# Designing a minibinder for Aeropyrum ferredoxin

The target is a ferredoxin, an iron–sulfur electron carrier, from Aeropyrum.

Target sequence: MGKAKVRVAIESREDCIPDFVCVAVCPEVFERHGDGRARVKGGLDAGVFDASLEACALEAASLCPRGIIKVYRVDGDG

Starting binder: SMLRDFLRELIRYYEEEGDVYSEEIFRKMRERFRELEENEEEYARRMNPEAYSLLDNFMMVLRGFLRYEDDEEYARNHYRALYIAAKKILRALQ

In silico complex, binder last:
């Protein structure tokens, strides 16, 4: 079957603590941005990735003390 | 190498203890942080770009870990992030 995807979003980037835990935990999905906060690769605050990255994205979300990272499946049907 | 030995020690300690308020681990992390800073230019020159990028991220988290050592929840989250990042660095050094 086709490859499953996950959508990763930072819902309120202004609330992000600039300690870059998410970048260290899941650098395939998150990167440092020039404003001193993290962003999602390929976008500003959201992107779609291969499902193989779901585990590290979820770990980053769990370690974020502000709870602003959301991860959910987008298996083609949405 | 000294970097690989440090990362393996961190991983082993985390898996055996899992506790961030060990005075011993804080002391070791502070010593290693100084060594990494002092040798940053050498690591940047010698490491493949992927591994160095991961090390750079690790250093940012480690800096935060050492800054807030009295905040247990903050320290625990950073320590777990350091553990995860250490494994990624070792994989990239393969």
């Amino acid at each position: 079957m086709g490859k499953a995807k996950v959508r990763v979003a930072i819902e309120s980037r202004e609330d992000c603590i600039p300690d870059f835990v998410c970048v260290a935990v899941c650098p395939e999905v998150f990167e440092r941005h020039g404003d001193g906060r993290a962003r999602v690769k390929g976008g500003l605050d959201a992107g779609v990735f291969d499902a193989s990255l779901e585990a590290c994205a979820l770990e980053a979300a769990s370690l974020c003390p502000r709870g602003i990272i959301k991860v959910y499946r987008v298996d083609g049907d949405g | 190498s000294m970097l690989r030995d440090f990362l393996r020690e961190l991983i082993r300690y985390y898996e055996e203890e899992g506790d961030v308020y060990s005075e011993e681990i804080f002391r070791k992390m502070r010593e290693r942080f100084r060594e990494l800073e002092e040798n940053e230019e050498e690591y940047a020159r010698r490491m493949n770009p992927e591994a160095y990028s991961l090390l750079d991220n690790f250093m940012m988290v480690l800096r935060g870990f050492l800054r807030y050592e009295d905040d247990e929840e903050y320290a625990r989250n950073h320590y777990r992030a350091l553990y995860i990042a250490a494994k990624k660095i070792l994989r990239a050094l393969q």

The target's site combines nonpolar residues (F20, V21, A24, V25, P27, L63) with charged ones (D19, E28, R32, E59). The 94-residue binder meets it with helices 3 and 4.

All structures and binding outcomes here are computed predictions, not measurements. Each step mutates the baseline, the best binder so far, and only improvements carry forward.

## Step 1: A81E

Problem: Binder A81, in helix 4, rests against target V21. Does A81E bring a gain, a loss or no change?

Solution: A large predicted loss. No reliable binding pose emerges. Glutamate probably brings too much bulk, plus a charge, to a tight nonpolar spot.

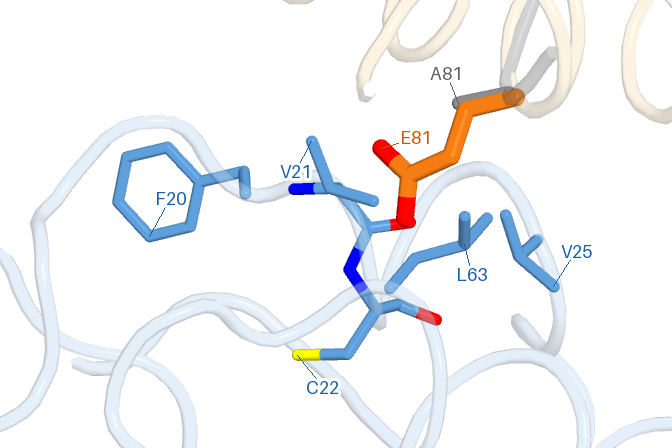
A81E overlaid on the baseline pose near target V21, V25 and L63, with the old side chain gray, the new one orange and target residues blue. The close-ups each come from a single predicted structure, whose polar contacts are dashed; the text counts only contacts that most of the models share.

## Step 2: A81L

Problem: How would binding shift if the same alanine, beside target V21, became leucine?

Solution: It would likely weaken sharply. The binder's placement becomes uncertain. Since leucine is nonpolar, size alone seems enough to cause trouble.

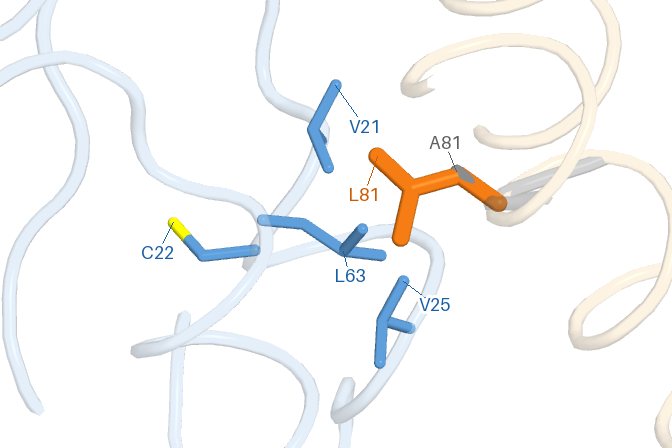
A81L overlaid on the baseline pose, with target V21, C22, V25 and L63.

## Step 3: A85S+K88N

Problem: In helix 4, binder A85 touches target A24, while K88 lies against target P27 and forms a salt bridge with E28. Would A85S+K88N hurt binding?

Solution: No, little effect is expected. S85 still touches target A24, and N88 hydrogen-bonds to that residue's backbone. Binder N57 trades target A24 for V23 and a hydrogen bond to F20's backbone. The new bonds may offset the lost salt bridge.

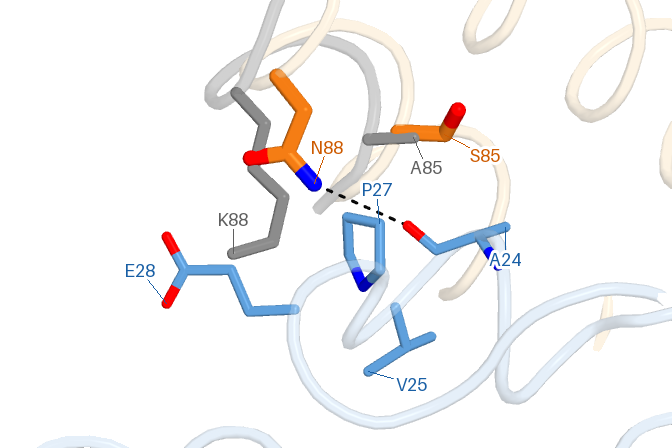
A85S+K88N with target A24, V25, P27 and E28.

## Step 4: A81L+I84F

Problem: Binder A81 contacts target V21, and I84, a turn along, contacts target V25 and E59. Is A81L+I84F worth making?

Solution: Probably not; binding is predicted to fall steeply, with no dependable pose. A81L does this alone, so the effect of I84F is unknown.

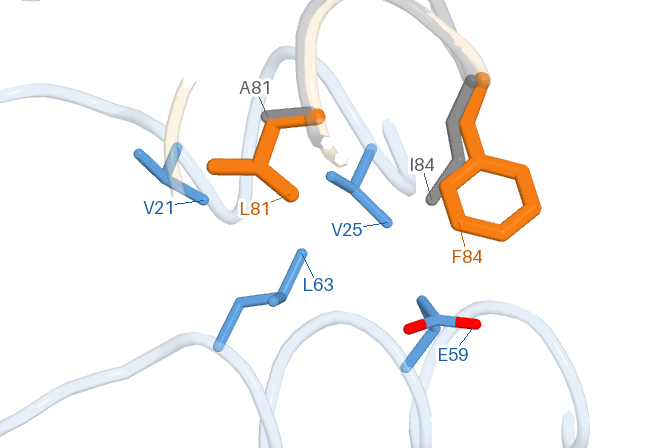
A81L+I84F overlaid on the baseline pose, with target V21, V25, E59 and L63.

## Step 5: A81F

Problem: A81F puts an aromatic ring where alanine meets target V21. Is this variant a weaker or stronger partner?

Solution: Much weaker, by prediction. The complex cannot be modelled with confidence, again suggesting little room at this position.

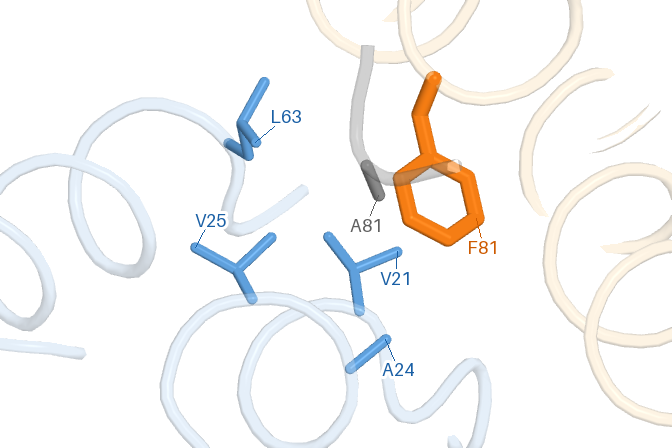
A81F with target V21, A24, V25 and L63.

## Step 6: M60N

Problem: Binder M60, in helix 3, leans on target F20. How does M60N alter the interaction?

Solution: Predicted binding is essentially unaltered. N60 hydrogen-bonds to the backbone of target D19, and binder N57 picks up target V23, perhaps compensating for the lost F20 contact.

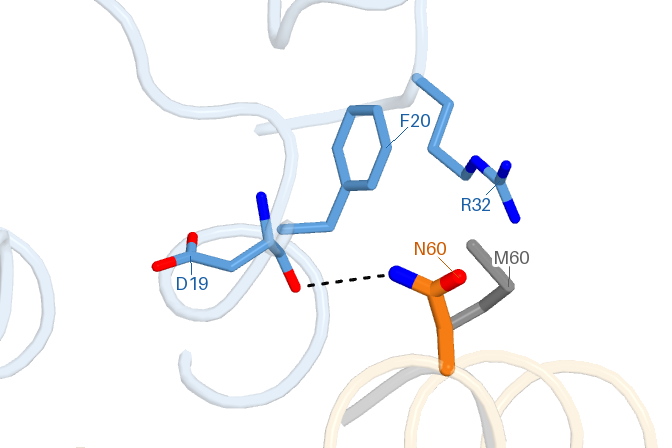
M60N with target D19, F20 and R32.

## Step 7: N57Y+I84K

Problem: Binder N57, in helix 3, touches target A24, and I84 touches target V25 and E59. Gain, loss or no change from N57Y+I84K?

Solution: A large computed loss, leaving no trustworthy pose. Tyrosine may crowd the interface, or lysine may suit nonpolar V25 poorly; their effects cannot be separated.

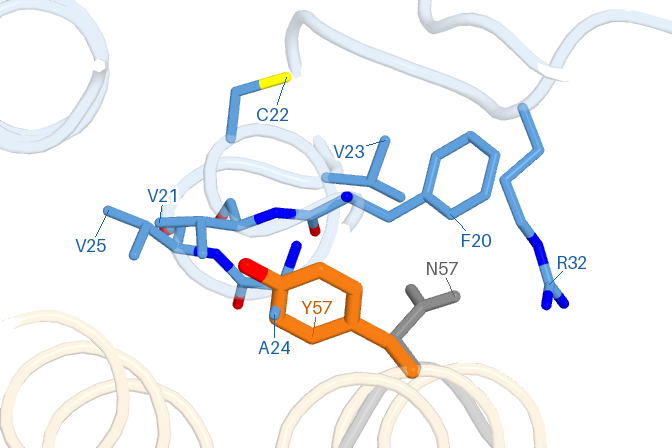
N57Y overlaid on the baseline pose, with target F20, V23, A24 and R32.

## Step 8: A85W

Problem: Binder A85 sits against target A24. How would binding shift with A85W?

Solution: It would likely weaken. W85 reaches target F20, V23 and A24, but the binder moves, apparently to accommodate the ring. Binder E73 and Y74 meet target I17, and E73 pairs with target R66. Meanwhile, binder L54 leaves target P27, N57 leaves target A24, and N77 loses its hydrogen bond to target L63's backbone.

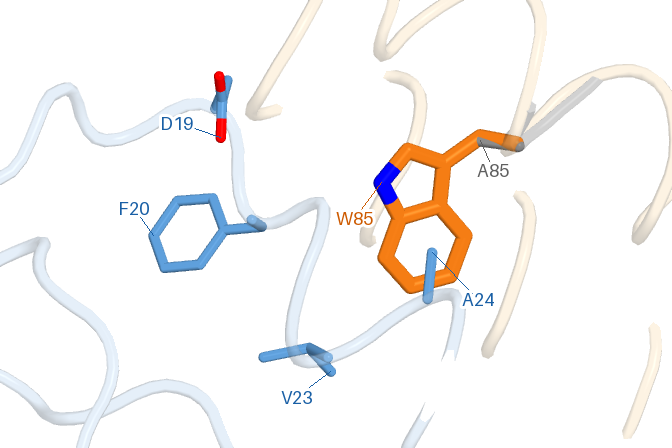
A85W with target D19, F20, V23 and A24, the old binder overlaid on the new pose.

## Step 9: R80K

Problem: Binder R80, in helix 4, forms a salt bridge with target E59 and touches L63. Would R80K hurt binding?

Solution: No real effect is predicted. K80 keeps the L63 contact without the salt bridge, suggesting that this charge pair adds little.

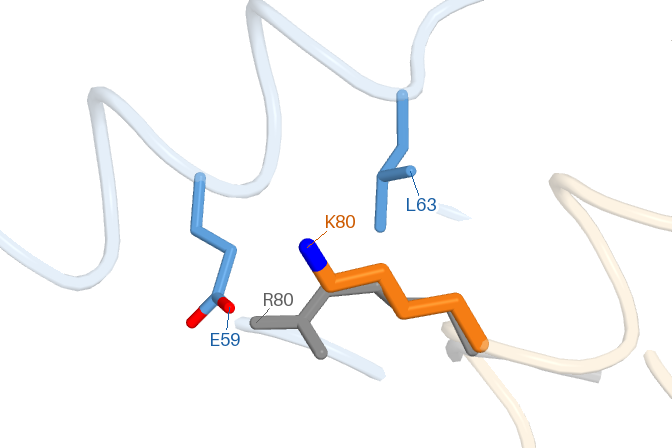
R80K with target E59 and L63.

## Step 10: M60Y

Problem: Binder M60 contacts target F20. Is M60Y worth making?

Solution: Probably, yes; a gain in binding is predicted. Y60 lies against both target F20 and R32, plausibly because its broad ring suits aromatic and arginine neighbours alike. Binder Y74 gains a hydrogen bond to target D19 and contact with P65. Binder N57 reaches target V23, though N77 loses its bond to target L63's backbone. M60Y joins the baseline.

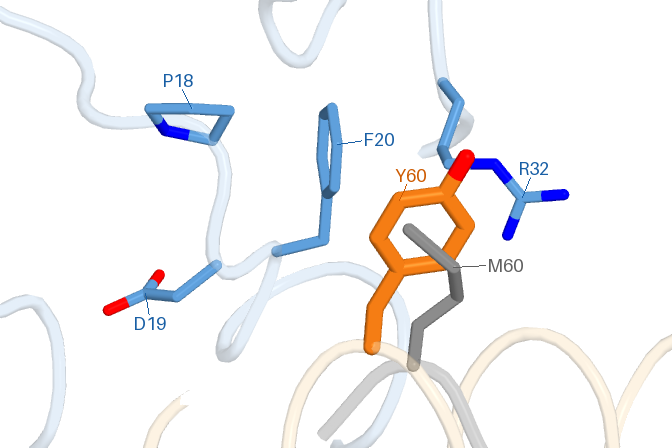
M60Y with target P18, D19, F20 and R32.

## Step 11: A81R+K88H

Problem: Binder A81 now only grazes target V21, V25 and L63, while K88 still meets target P27 and pairs with E28. Is A81R+K88H a weaker or stronger partner?

Solution: Far weaker in the prediction, with no convincing pose. Earlier results at position 81 make bulky arginine the likely cause, although K88H may contribute.

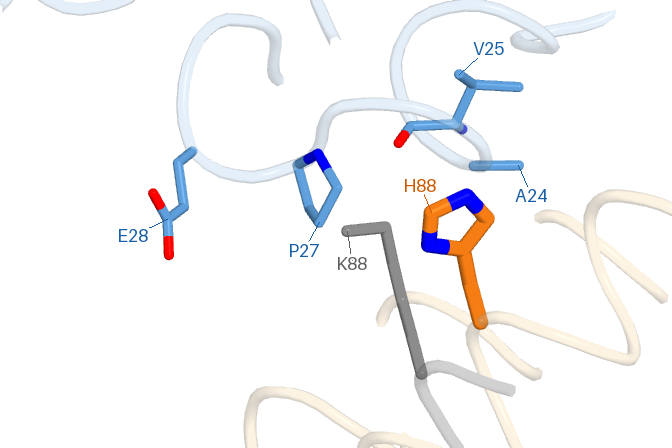
K88H with target A24, V25, P27 and E28.

## Step 12: D56Q+K88Y

Problem: Binder D56, in helix 3, forms a salt bridge with target R32, and K88 engages target P27 and E28. How does D56Q+K88Y alter the interaction?

Solution: The modelled interaction is enhanced. Q56 touches and hydrogen-bonds to target R32, which also bonds to binder S53's backbone. Y88 rests on target P27 and hydrogen-bonds to V25's backbone. Together these contacts seem to outweigh two salt bridges. Both mutations join the baseline.

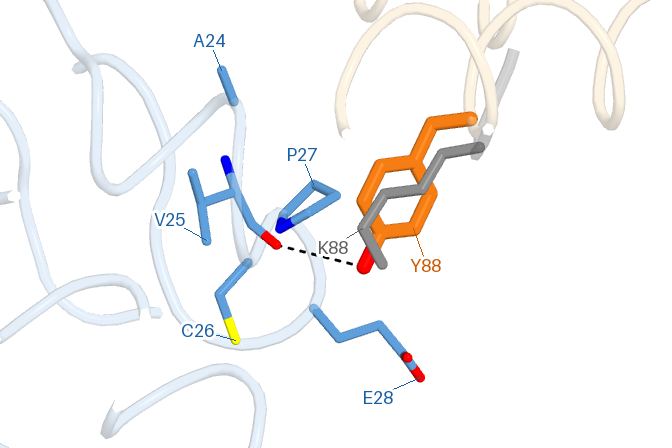
K88Y with target A24, V25, P27 and E28.

## Step 13: E73A

Problem: Binder E73, in helix 4, makes no lasting target contact. Gain, loss or no change from E73A?

Solution: Essentially no predicted change. Alanine also lacks a consistent partner, so the position probably matters little in this pose.

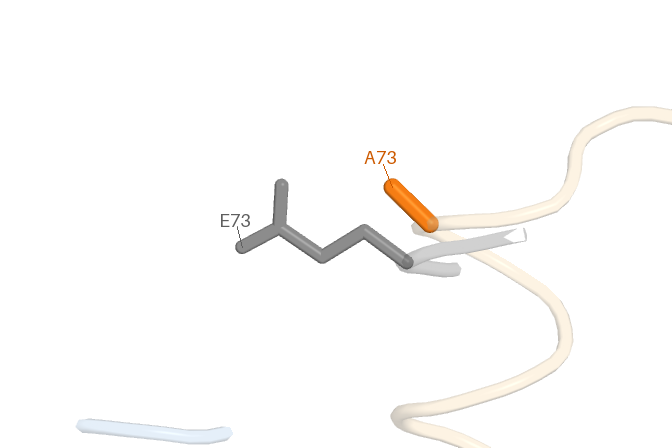
E73A, with no target residue near enough to draw.

## Step 14: V61P+N77K+L93M

Problem: Binder V61, in helix 3, touches target V21 and shares a backbone hydrogen bond with D19. In helix 4, N77 touches target L63, while binder L93 has no stable target contact. How would binding shift with V61P+N77K+L93M?

Solution: It is predicted to strengthen. P61 meets target A24, and K77 keeps target L63 while hydrogen-bonding to S62's backbone. M93 remains unengaged. Binder A85 and Y88 gain packing against target A24 and V25 respectively, while binder S53 and Q56 release target R32.

Lysine's reach may help, and proline, often disruptive in helices, may adjust the local fit, but neither is tested alone. All three mutations join the baseline.

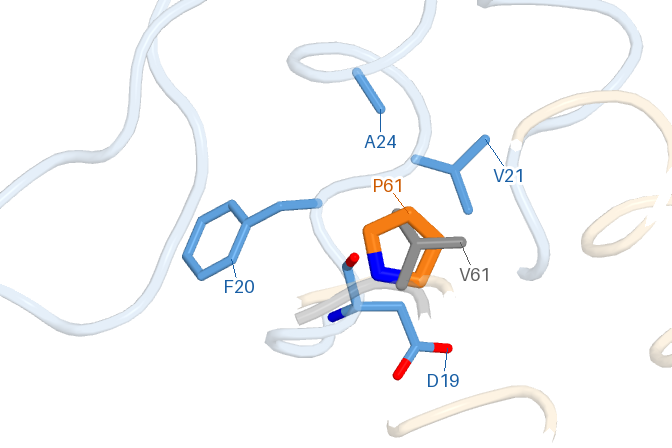
V61P with target D19, F20, V21 and A24.

## Step 15: P61D+H78K

Problem: Binder P61 touches target A24. H78, in helix 4, nestles against target D19 and V21, hydrogen-bonding to D19. Would P61D+H78K hurt binding?

Solution: Yes, it is predicted to hurt badly, and no reliable pose remains. Aspartate may bury a charge against nonpolar surface, or lysine may fail to reproduce histidine's fit.

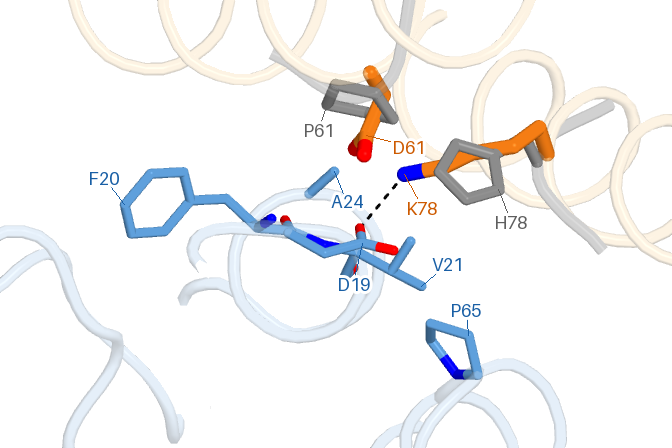
P61D+H78K with target D19, F20, V21, A24 and P65.

## Step 16: A85D

Problem: Binder A85 rests against target A24. Is A85D worth making?

Solution: Probably not; predicted binding drops sharply, and the pose is uncertain. Since serine is tolerated here alongside K88N, burying a charge is the likely difficulty.

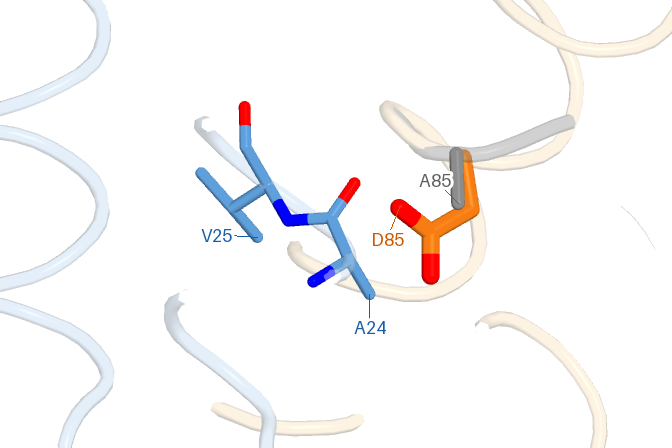
A85D overlaid on the baseline pose, with target A24 and V25.

## What this target wants

The best design carries D56Q+M60Y+V61P+N77K+K88Y+L93M. It is predicted to bind far better than the starting binder, with a confidently modelled interface.

Final sequence: SMLRDFLRELIRYYEEEGDVYSEEIFRKMRERFRELEENEEEYARRMNPEAYSLLQNFMYPLRGFLRYEDDEEYARKHYRALYIAAKYILRAMQ

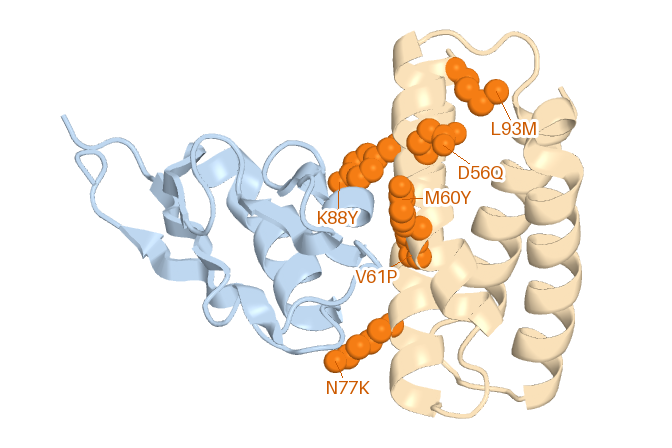
The final complex, with the target pale blue, the binder pale orange and mutated side chains as orange spheres.

On binder helix 3, the predictions favor tyrosine at 60 against target F20 and R32, the only gain traced to a single mutation. Nearby, N57 touches target V23 and hydrogen-bonds to R32, and compact P61 meets target A24.

On helix 4, they favor side chains that both pack and hydrogen-bond: Y74 and H78 at target D19, K77 at target S62 and L63, and Y88 at target V25 and P27. Nonpolar I84 covers target V25, and either arginine or lysine serves at binder position 80.

Above all, the predictions favor keeping binder positions 81 and 85 small and uncharged, with alanine at 81 and alanine or possibly serine at 85. Bulk or charge facing target V21, A24 and V25 is disfavored, whereas the starting salt bridges appear replaceable.